# Designing a minibinder for a COQ10 START domain protein

Our target is the coenzyme Q-binding protein COQ10 START domain-containing protein from Campylobacterales.

Target sequence: MMLLNSSILFKMKRTNMFKKKHTFSFSSVLQTTPEKLFDFHSDTNNLPAITPPWIKVSIVDLTLPLQEKSEISLDIKQFGVTMRWVMQIAELKSPNRVCDQALKSPFKSFYHEHVFTAINDTETKLEDIITFELPLYPLSWVALPFVKRDMKKMFAYRHEKSKEILEDG

Starting binder: DPPPTADQLMFVLPALIRTLKPVLTGIDEDDDDDDDDELAQIIRGPEEERAEYAAPLLEAIAATLRMMYEKAQQ

Predicted complex (target, then binder):
């Protein structure tokens, strides 16, 4: 008889079947200021420049300057499928936070926090924190490892591009 | 909870299918510098444990396809 309580599948089933909401985070240290990061993230026209080449983003509707409750419409193509995302700004706290939530997306829910924390006079920590729910719960638990890997690849690219743009500035 | 939309089904299906091959073969061609993630742990696991993961993955794919077919009948 297999020892099911020690298997990778058993551990993943117990963790993922108890939770509807999951959290992903990614952070880097950049040679820049919180103010520069906040300004960069407050202008959604900057998004295409930090989007990986395997993802196509098109801005469908954007009104600047962003305010709390501003809505942003994007078309995002990934895996051969183009999806309409509608994001709403949930929090703008200069120079430390830009947060948005999906009103429409491929996720059942999707909340994204951008956090900029000064470490010292020249360095700032950029954190991306996503709290999300997948559609098709509970069957969707099997997709979670892939979704988290995909998010990591996407944010790793975004952070490297953000360094290239903001540290050379 | 509302049922998934056709767009959500169209998004999730490729994610499930792209997971299936490395789980069946044990070969992780998409692993750059992160060998500690949950997917890597599954792919490196013994064949018997990978088969246990493949079963619910195939069930999720089948359920997704059925829901897509039912929506196309609308």
């Amino acid at each position: 008889m297999m020892l099911l309580n020690s298997s990778i599948l058993f551990k993943m089933k117990r963790t993922n079947m108890f939770k509807k909401k999951h959290t992903f985070s990614f952070s880097s240290v950049l040679q820049t200021t919180p103010e520069k990061l906040f300004d960069f993230h407050s202008d959604t026209n900057n998004l295409p420049a930090i989007t990986p080449p395997w993802i196509k983003v098109s801005i469908v509707d954007l009104t600047l300057p962003l305010q709390e409750k501003s809505e942003i419409s994007l078309d995002i193509k990934q895996f051969g499928v183009t999806m309409r995302w509608v994001m709403q700004i949930a929090e703008l706290k200069s120079p430390n936070r830009v947060c948005d939530q999906a009103l429409k997306s491929p996720f059942k829910s999707f909340y994204h926090e951008h956090v900029f924390t000064a470490i010292n006079d020249t360095e700032t920590k950029l954190e991306d924190i996503i709290t999300f729910e997948l559609p098709l719960y509970p069957l969707s638990w099997v997709a979670l490892p892939f979704v988290k890997r995909d998010m990591k690849k996407m944010f790793a690219y975004r952070h490297e591009k953000s360094k290239e743009i903001l540290e050379d500035g | 909870d509302p049922p998934p939309t056709a767009d959500q089904l169209m998004f999730v299906l490729p994610a499930l299918i792209r997971t299936l091959k490395p789980v069946l073969t044990g070969i992780d061609e998409d692993d750059d510098d992160d060998d500690d993630d949950e997917l890597a742990q599954i792919i490196r696991g013994p064949e018997e444990e990978r088969a246990e993961y493949a079963a619910p993955l195939l069930e999720a794919i089948a359920a997704t396809l059925r829901m897509m077919y039912e929506k196309a009948q609308q």

All the structures and binding effects here are computed estimates that experiments would still have to confirm.

## Step 1: D1F, A15S, M67I

We begin with D1F, A15S and M67I, and the variant is predicted to bind worse. At the binder's tip, Asp1 forms salt bridges with target Lys20 and Lys108, which phenylalanine cannot do. In helix 1, Ser15 keeps alanine's contact with target Phe146, while in helix 3, Ile67 only grazes target Leu136, where methionine rests. Either weakened contact could matter. The starting design remains the parent sequence.

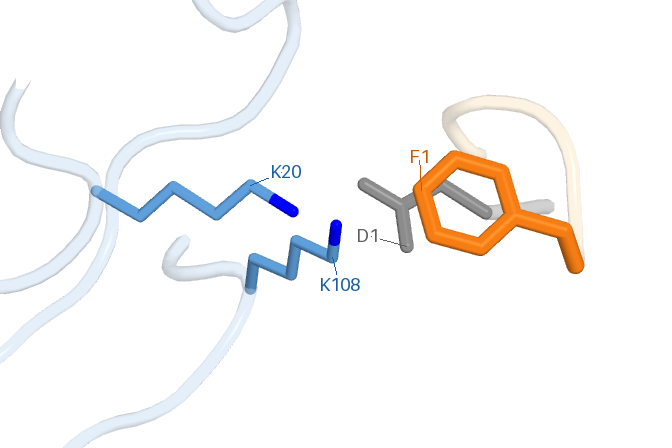
D1F beside target Lys20 and Lys108, with the old side chain gray, the new one orange and target residues blue. Dashes in these pictures mark polar contacts in a single prediction; a bond that most other predictions lack is treated as absent in the text.

## Step 2: F11L, D35P, T64V

Next come F11L, D35P and T64V, whose predicted effect is positive. In helix 1, binder Phe11 lies against target Pro106, and leucine adds the target's Phe107 and Pro135. Binder Pro35, in the long loop, makes no lasting contact, like the aspartate before it. In helix 3, Val64 brushes target Leu139 as well as Leu136. A better fit for leucine is plausible, but we cannot separate the three substitutions. All enter the parent sequence.

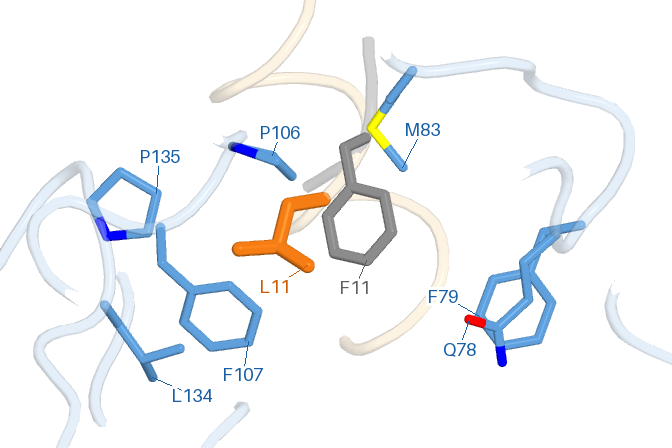
F11L among target residues including Pro106, Phe107 and Pro135.

## Step 3: L11F, R18K, P56F

Together, L11F, R18K and P56F are predicted to be neutral. The restored Phe11 keeps leucine's partners and adds target Met83 and Leu134, a warning against crediting leucine alone in step 2. Binder Lys18, like arginine, lies along target Phe79 and Phe146, and position 56 in helix 3 trades target Val142 for Leu3. We keep the parent sequence.

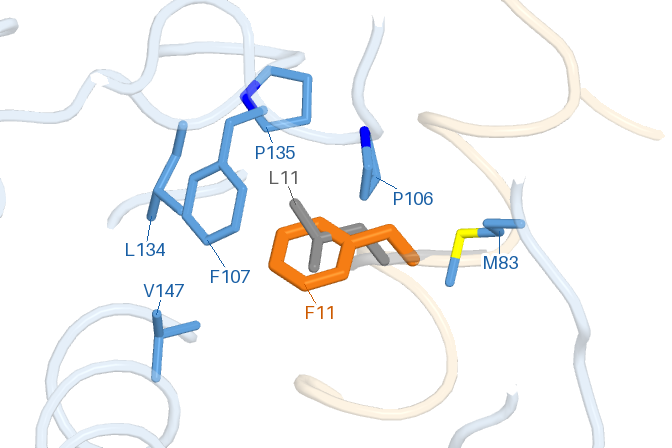
L11F with target Met83, Pro106, Phe107, Leu134 and Pro135.

## Step 4: D7A, D34W, E38Y

With D7A, D34W and E38Y, the design is predicted to bind worse. Binder Ala7 still meets target Met83 and Pro106. In the loop, Trp34 spreads over target Arg149, Lys152, Lys153 and Ala156 but gives up a salt bridge to Lys152. In helix 2, Tyr38 gains target Met17 and loses a bridge to Lys148. Aromatic bulk may be a poor exchange for negative charge beside this basic surface. The parent sequence stands.

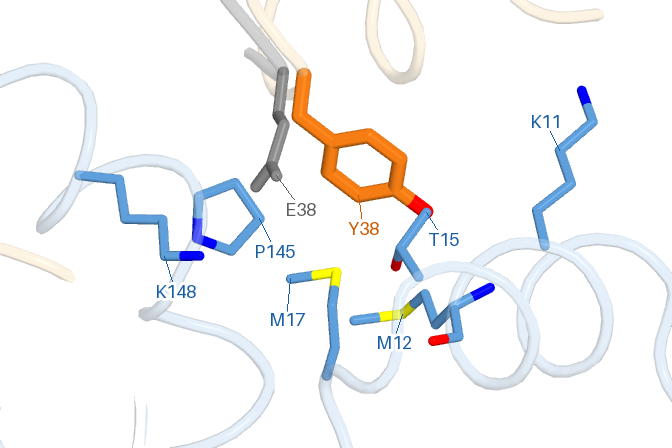
E38Y near target Met17, Pro145 and Lys148.

## Step 5: D31I, L57F, E59A

Now take D31I, L57F and E59A, which are predicted to be strongly deleterious. In the parent sequence, loop residue Asp31 skims target Arg149, while Leu57 and Glu59 in helix 3 meet target Val142 and Leu3, respectively. The variant cannot be placed reliably on the target, so we have no new contacts to explain the loss. We set it aside.

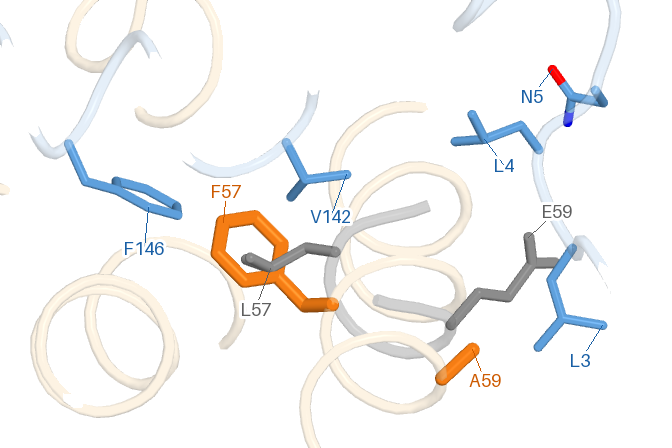
E59A and L57F with target residues including Leu3 and Val142.

## Step 6: P14I

The substitution P14I is predicted to be beneficial. Binder Pro14, in helix 1, touches target Phe79, and isoleucine keeps that contact while reaching target Val81. Nearby, binder Met10 picks up target Met83. Isoleucine probably covers this hydrophobic patch better, and it restores the backbone hydrogen-bond donor that proline lacks, which may steady the helix. P14I joins the parent sequence.

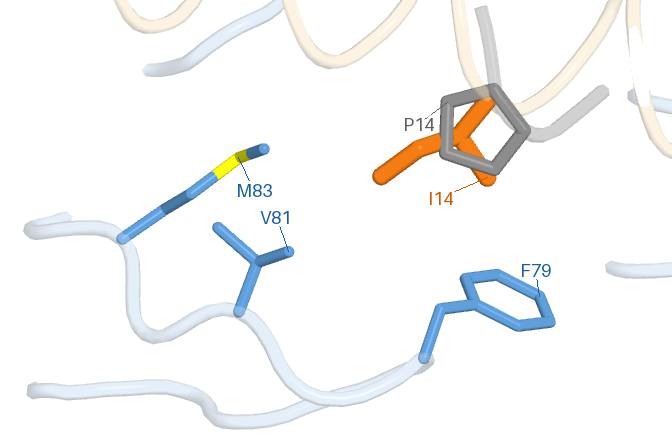
P14I beside target Phe79, Val81 and Met83.

## Step 7: R18F, D28E, A60I

For R18F, D28E and A60I, the predicted effect is strongly negative. Binder Phe18 retains target Phe79 and Phe146, and Glu28 preserves the loop's salt bridge to target Arg149. In helix 3, position 60 now reaches target Val142 as well as Leu139, while binder Tyr53 and Ala63 lose their packing against those respective residues. The larger side chain may displace its neighbors, though it is not tested alone. Nothing carries forward.

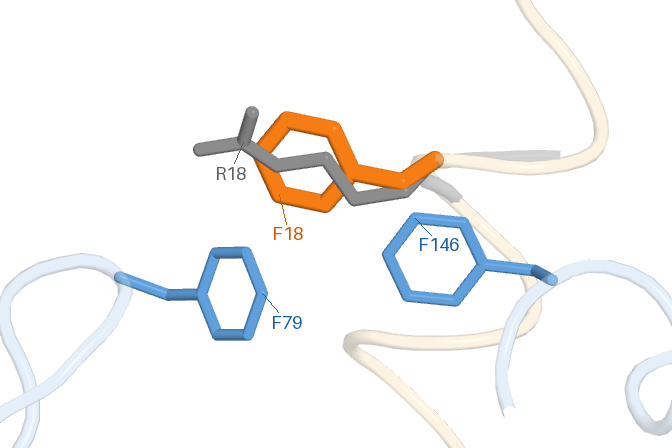
R18F with target Phe79 and Phe146.

## Step 8: L39R, R50Q, E52F

The variant with L39R, R50Q and E52F is predicted to bind far worse. Binder Leu39, in helix 2, nestles against target Pro145, Phe146 and Arg149. Arginine keeps these neighbors but brings its positive charge close to Arg149, so repulsion is a reasonable suspect. Binder Ala15 and Arg18 also lose target Phe146. In helix 3, position 50 stays off the interface, and Phe52 exchanges a hydrogen bond to target Ser7 for contact with Ile8. The parent sequence is unchanged.

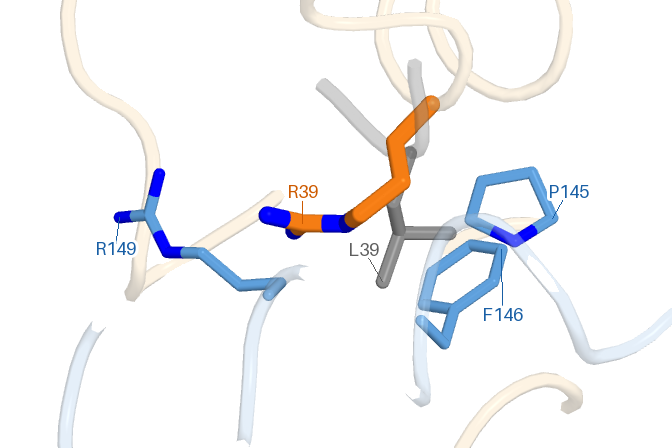
L39R beside target Pro145, Phe146 and Arg149.

## Step 9: E38Q, L39K, I43Q

E38Q, L39K and I43Q, all in helix 2, are predicted to be highly deleterious. Beforehand, binder Glu38 and Leu39 share target Pro145, and Ile43 lightly touches target Arg149. Afterward, none of the three positions holds a steady contact, and binder Asp37 loses its bridge to target Arg149. A less hydrophobic, more positive helix seems ill suited here, and we discard it.

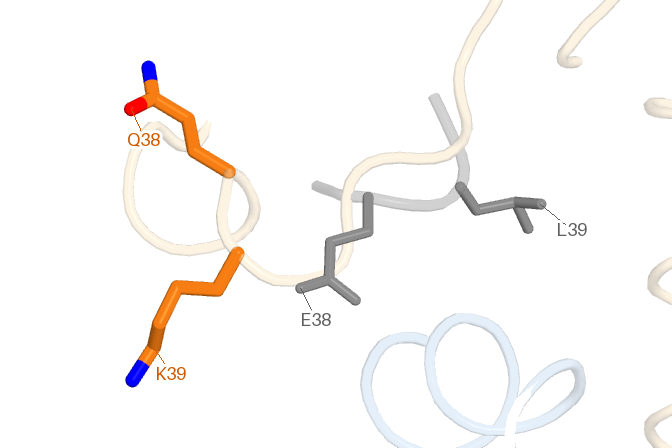
L39K and E38Q, with the old binder laid onto the new pose and no target residue close enough to draw.

## Step 10: D32N

D32N has a neutral predicted effect. Binder Asp32 pairs with target Lys152, whereas the uncharged asparagine has no steady partner. This bridge appears dispensable, perhaps because binder Asp34 pairs with the same lysine. The parent sequence keeps aspartate.

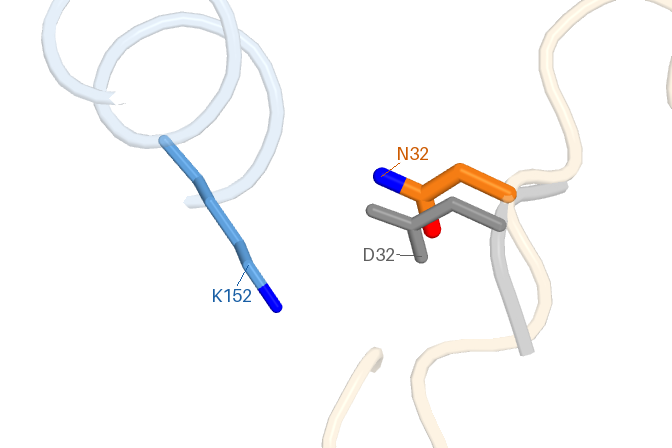
D32N near target Lys152.

## Step 11: L16M, E49N, A60L

Combining L16M, E49N and A60L gives a negative predicted effect. In helix 1, position 16 shifts from target Ala143 to Val142, and in helix 3, Asn49 lets go of target Ile8. Binder Leu60 adds target Val142, while binder Ala63 loses target Leu139, echoing step 7. Crowding at position 60 is again possible, although the other substitutions may contribute. We stay with the parent sequence.

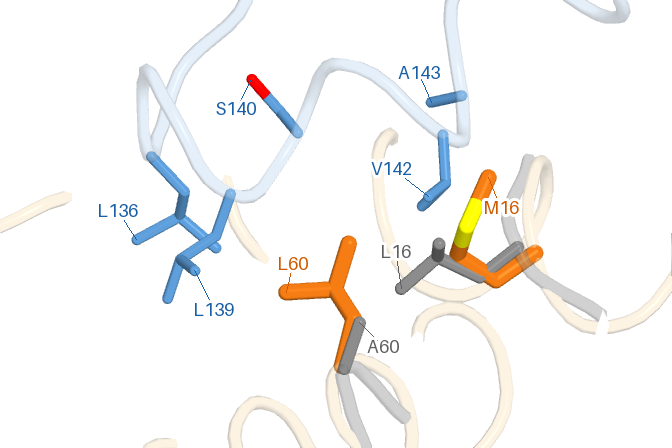
A60L and L16M near target Leu139, Val142 and Ala143.

## Step 12: E49L, Y53G, L57R

With E49L, Y53G and L57R in helix 3, predicted binding is much worse. In the parent sequence, Glu49 meets target Ile8, and Tyr53 lies against target Met12 and Val142, hydrogen bonding to the latter's backbone. Binder Leu57 also covers that valine. Removing the ring and adding a charge could undo this hydrophobic cluster, but the variant's placement is too uncertain to tell. It is not retained.

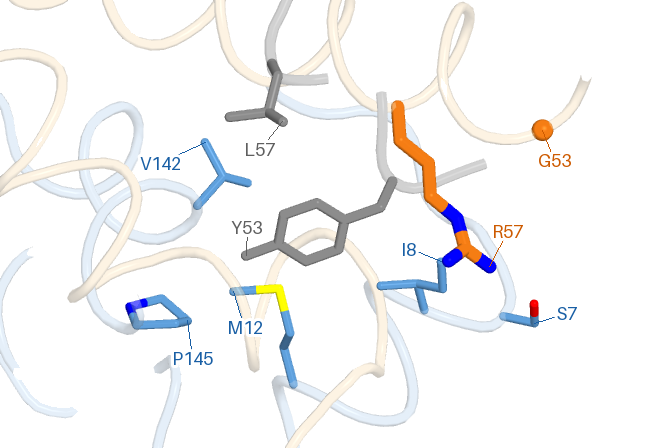
Y53G and L57R, with the variant laid onto the earlier design's pose, near target Met12, Val142 and Pro145.

## Step 13: A63E

A63E is predicted to leave binding about the same. Alanine and glutamate both touch target Leu139 from helix 3. Glutamate may make that contact with its hydrocarbon stem while leaving its charge in water. The parent sequence keeps alanine.

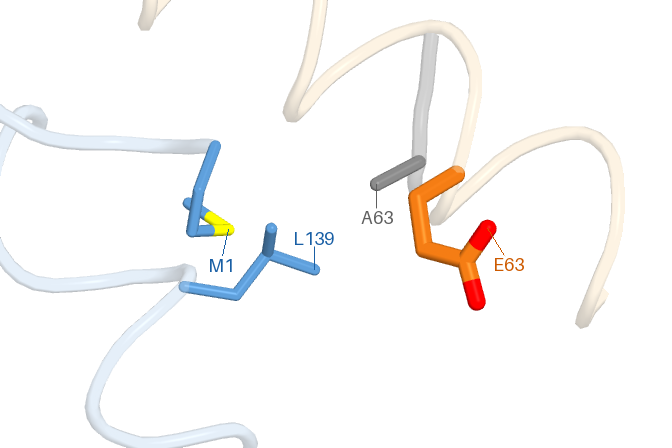
A63E with target Met1 and Leu139.

## Step 14: E49V

E49V is predicted to be neutral. Binder Glu49 contacts target Ile8, while valine meets target Asn5 and Leu9. Contacts also appear elsewhere, including binder Tyr53 with target Trp141, without a net predicted gain. This part of helix 3 seems able to accommodate different arrangements. The parent sequence holds.

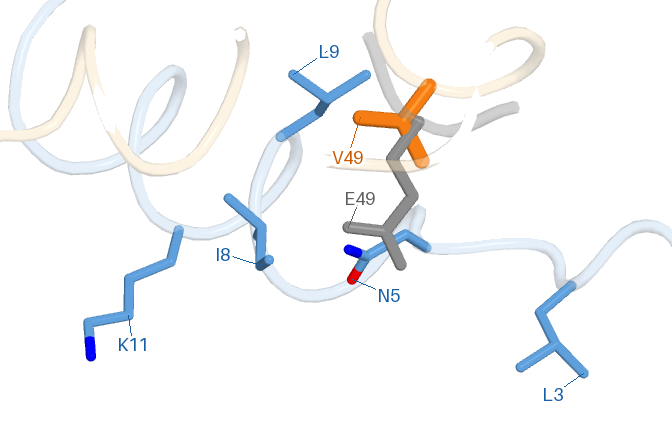
E49V near target Asn5, Ile8 and Leu9.

## Step 15: L11I, R50F, A60T

L11I, R50F and A60T have a large negative predicted effect. Binder Ile11 keeps target Pro106 and gains Met83 but loses Phe107 and Pro135, so branching close to the backbone may fit poorly. Binder position 50 still has no steady partner. Binder Thr60 adds a hydrogen bond to the backbone of target Leu139 and, like the other replacements for Ala60, reaches target Val142. Either position 11 or 60 could be responsible, and the parent sequence stays.

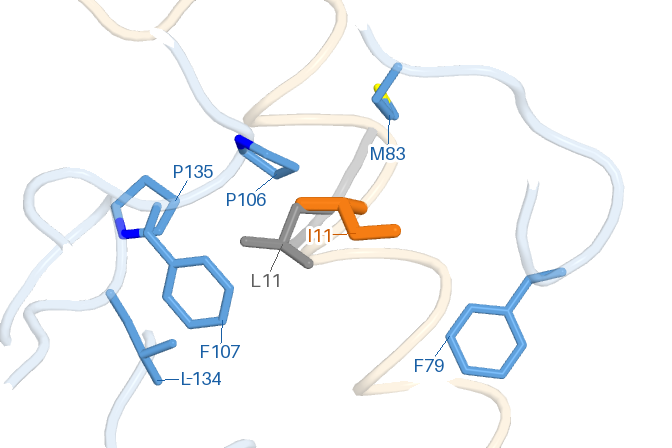
L11I among target Met83, Pro106, Phe107 and Pro135.

## What the predictions favor

The best design carries F11L, P14I, D35P and T64V, and is predicted to bind far better than the start, with a confidently modelled interface.

Final binder: DPPPTADQLMLVLIALIRTLKPVLTGIDEDDDDDPDDELAQIIRGPEEERAEYAAPLLEAIAAVLRMMYEKAQQ

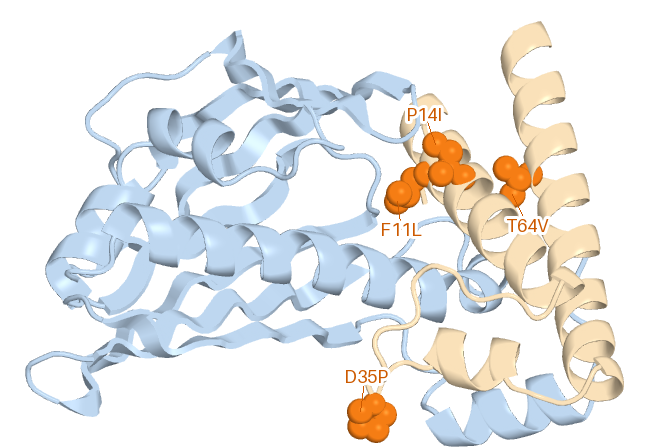
The final complex, with the target pale blue, the binder pale orange and side chains that differ from the start as orange spheres.

So what does this target want? The predictions favor a hydrophobic face on helix 1, with binder Leu11 against target Pro106, Phe107 and Pro135, and binder Ile14 against target Phe79 and Val81. Isoleucine at 14 is the only predicted gain traced to a single substitution, and phenylalanine may also serve at 11.

They also favor an acidic binder loop facing target Arg149, Lys152 and Lys153, although the charge on binder Asp32 can be spared. Further along, they favor binder Leu39 beside target Pro145 and Phe146, binder Tyr53 and Leu57 around target Val142, and a small Ala60 against target Leu139. Binder positions 49 and 63 tolerate valine and glutamate, respectively.

The cautions are less certain because they come from combined substitutions. On the binder, the predictions argue against positive charge at 39, anything larger than alanine at 60, replacing Tyr53 or Leu57, and trading salt-bridging acids for aromatic rings.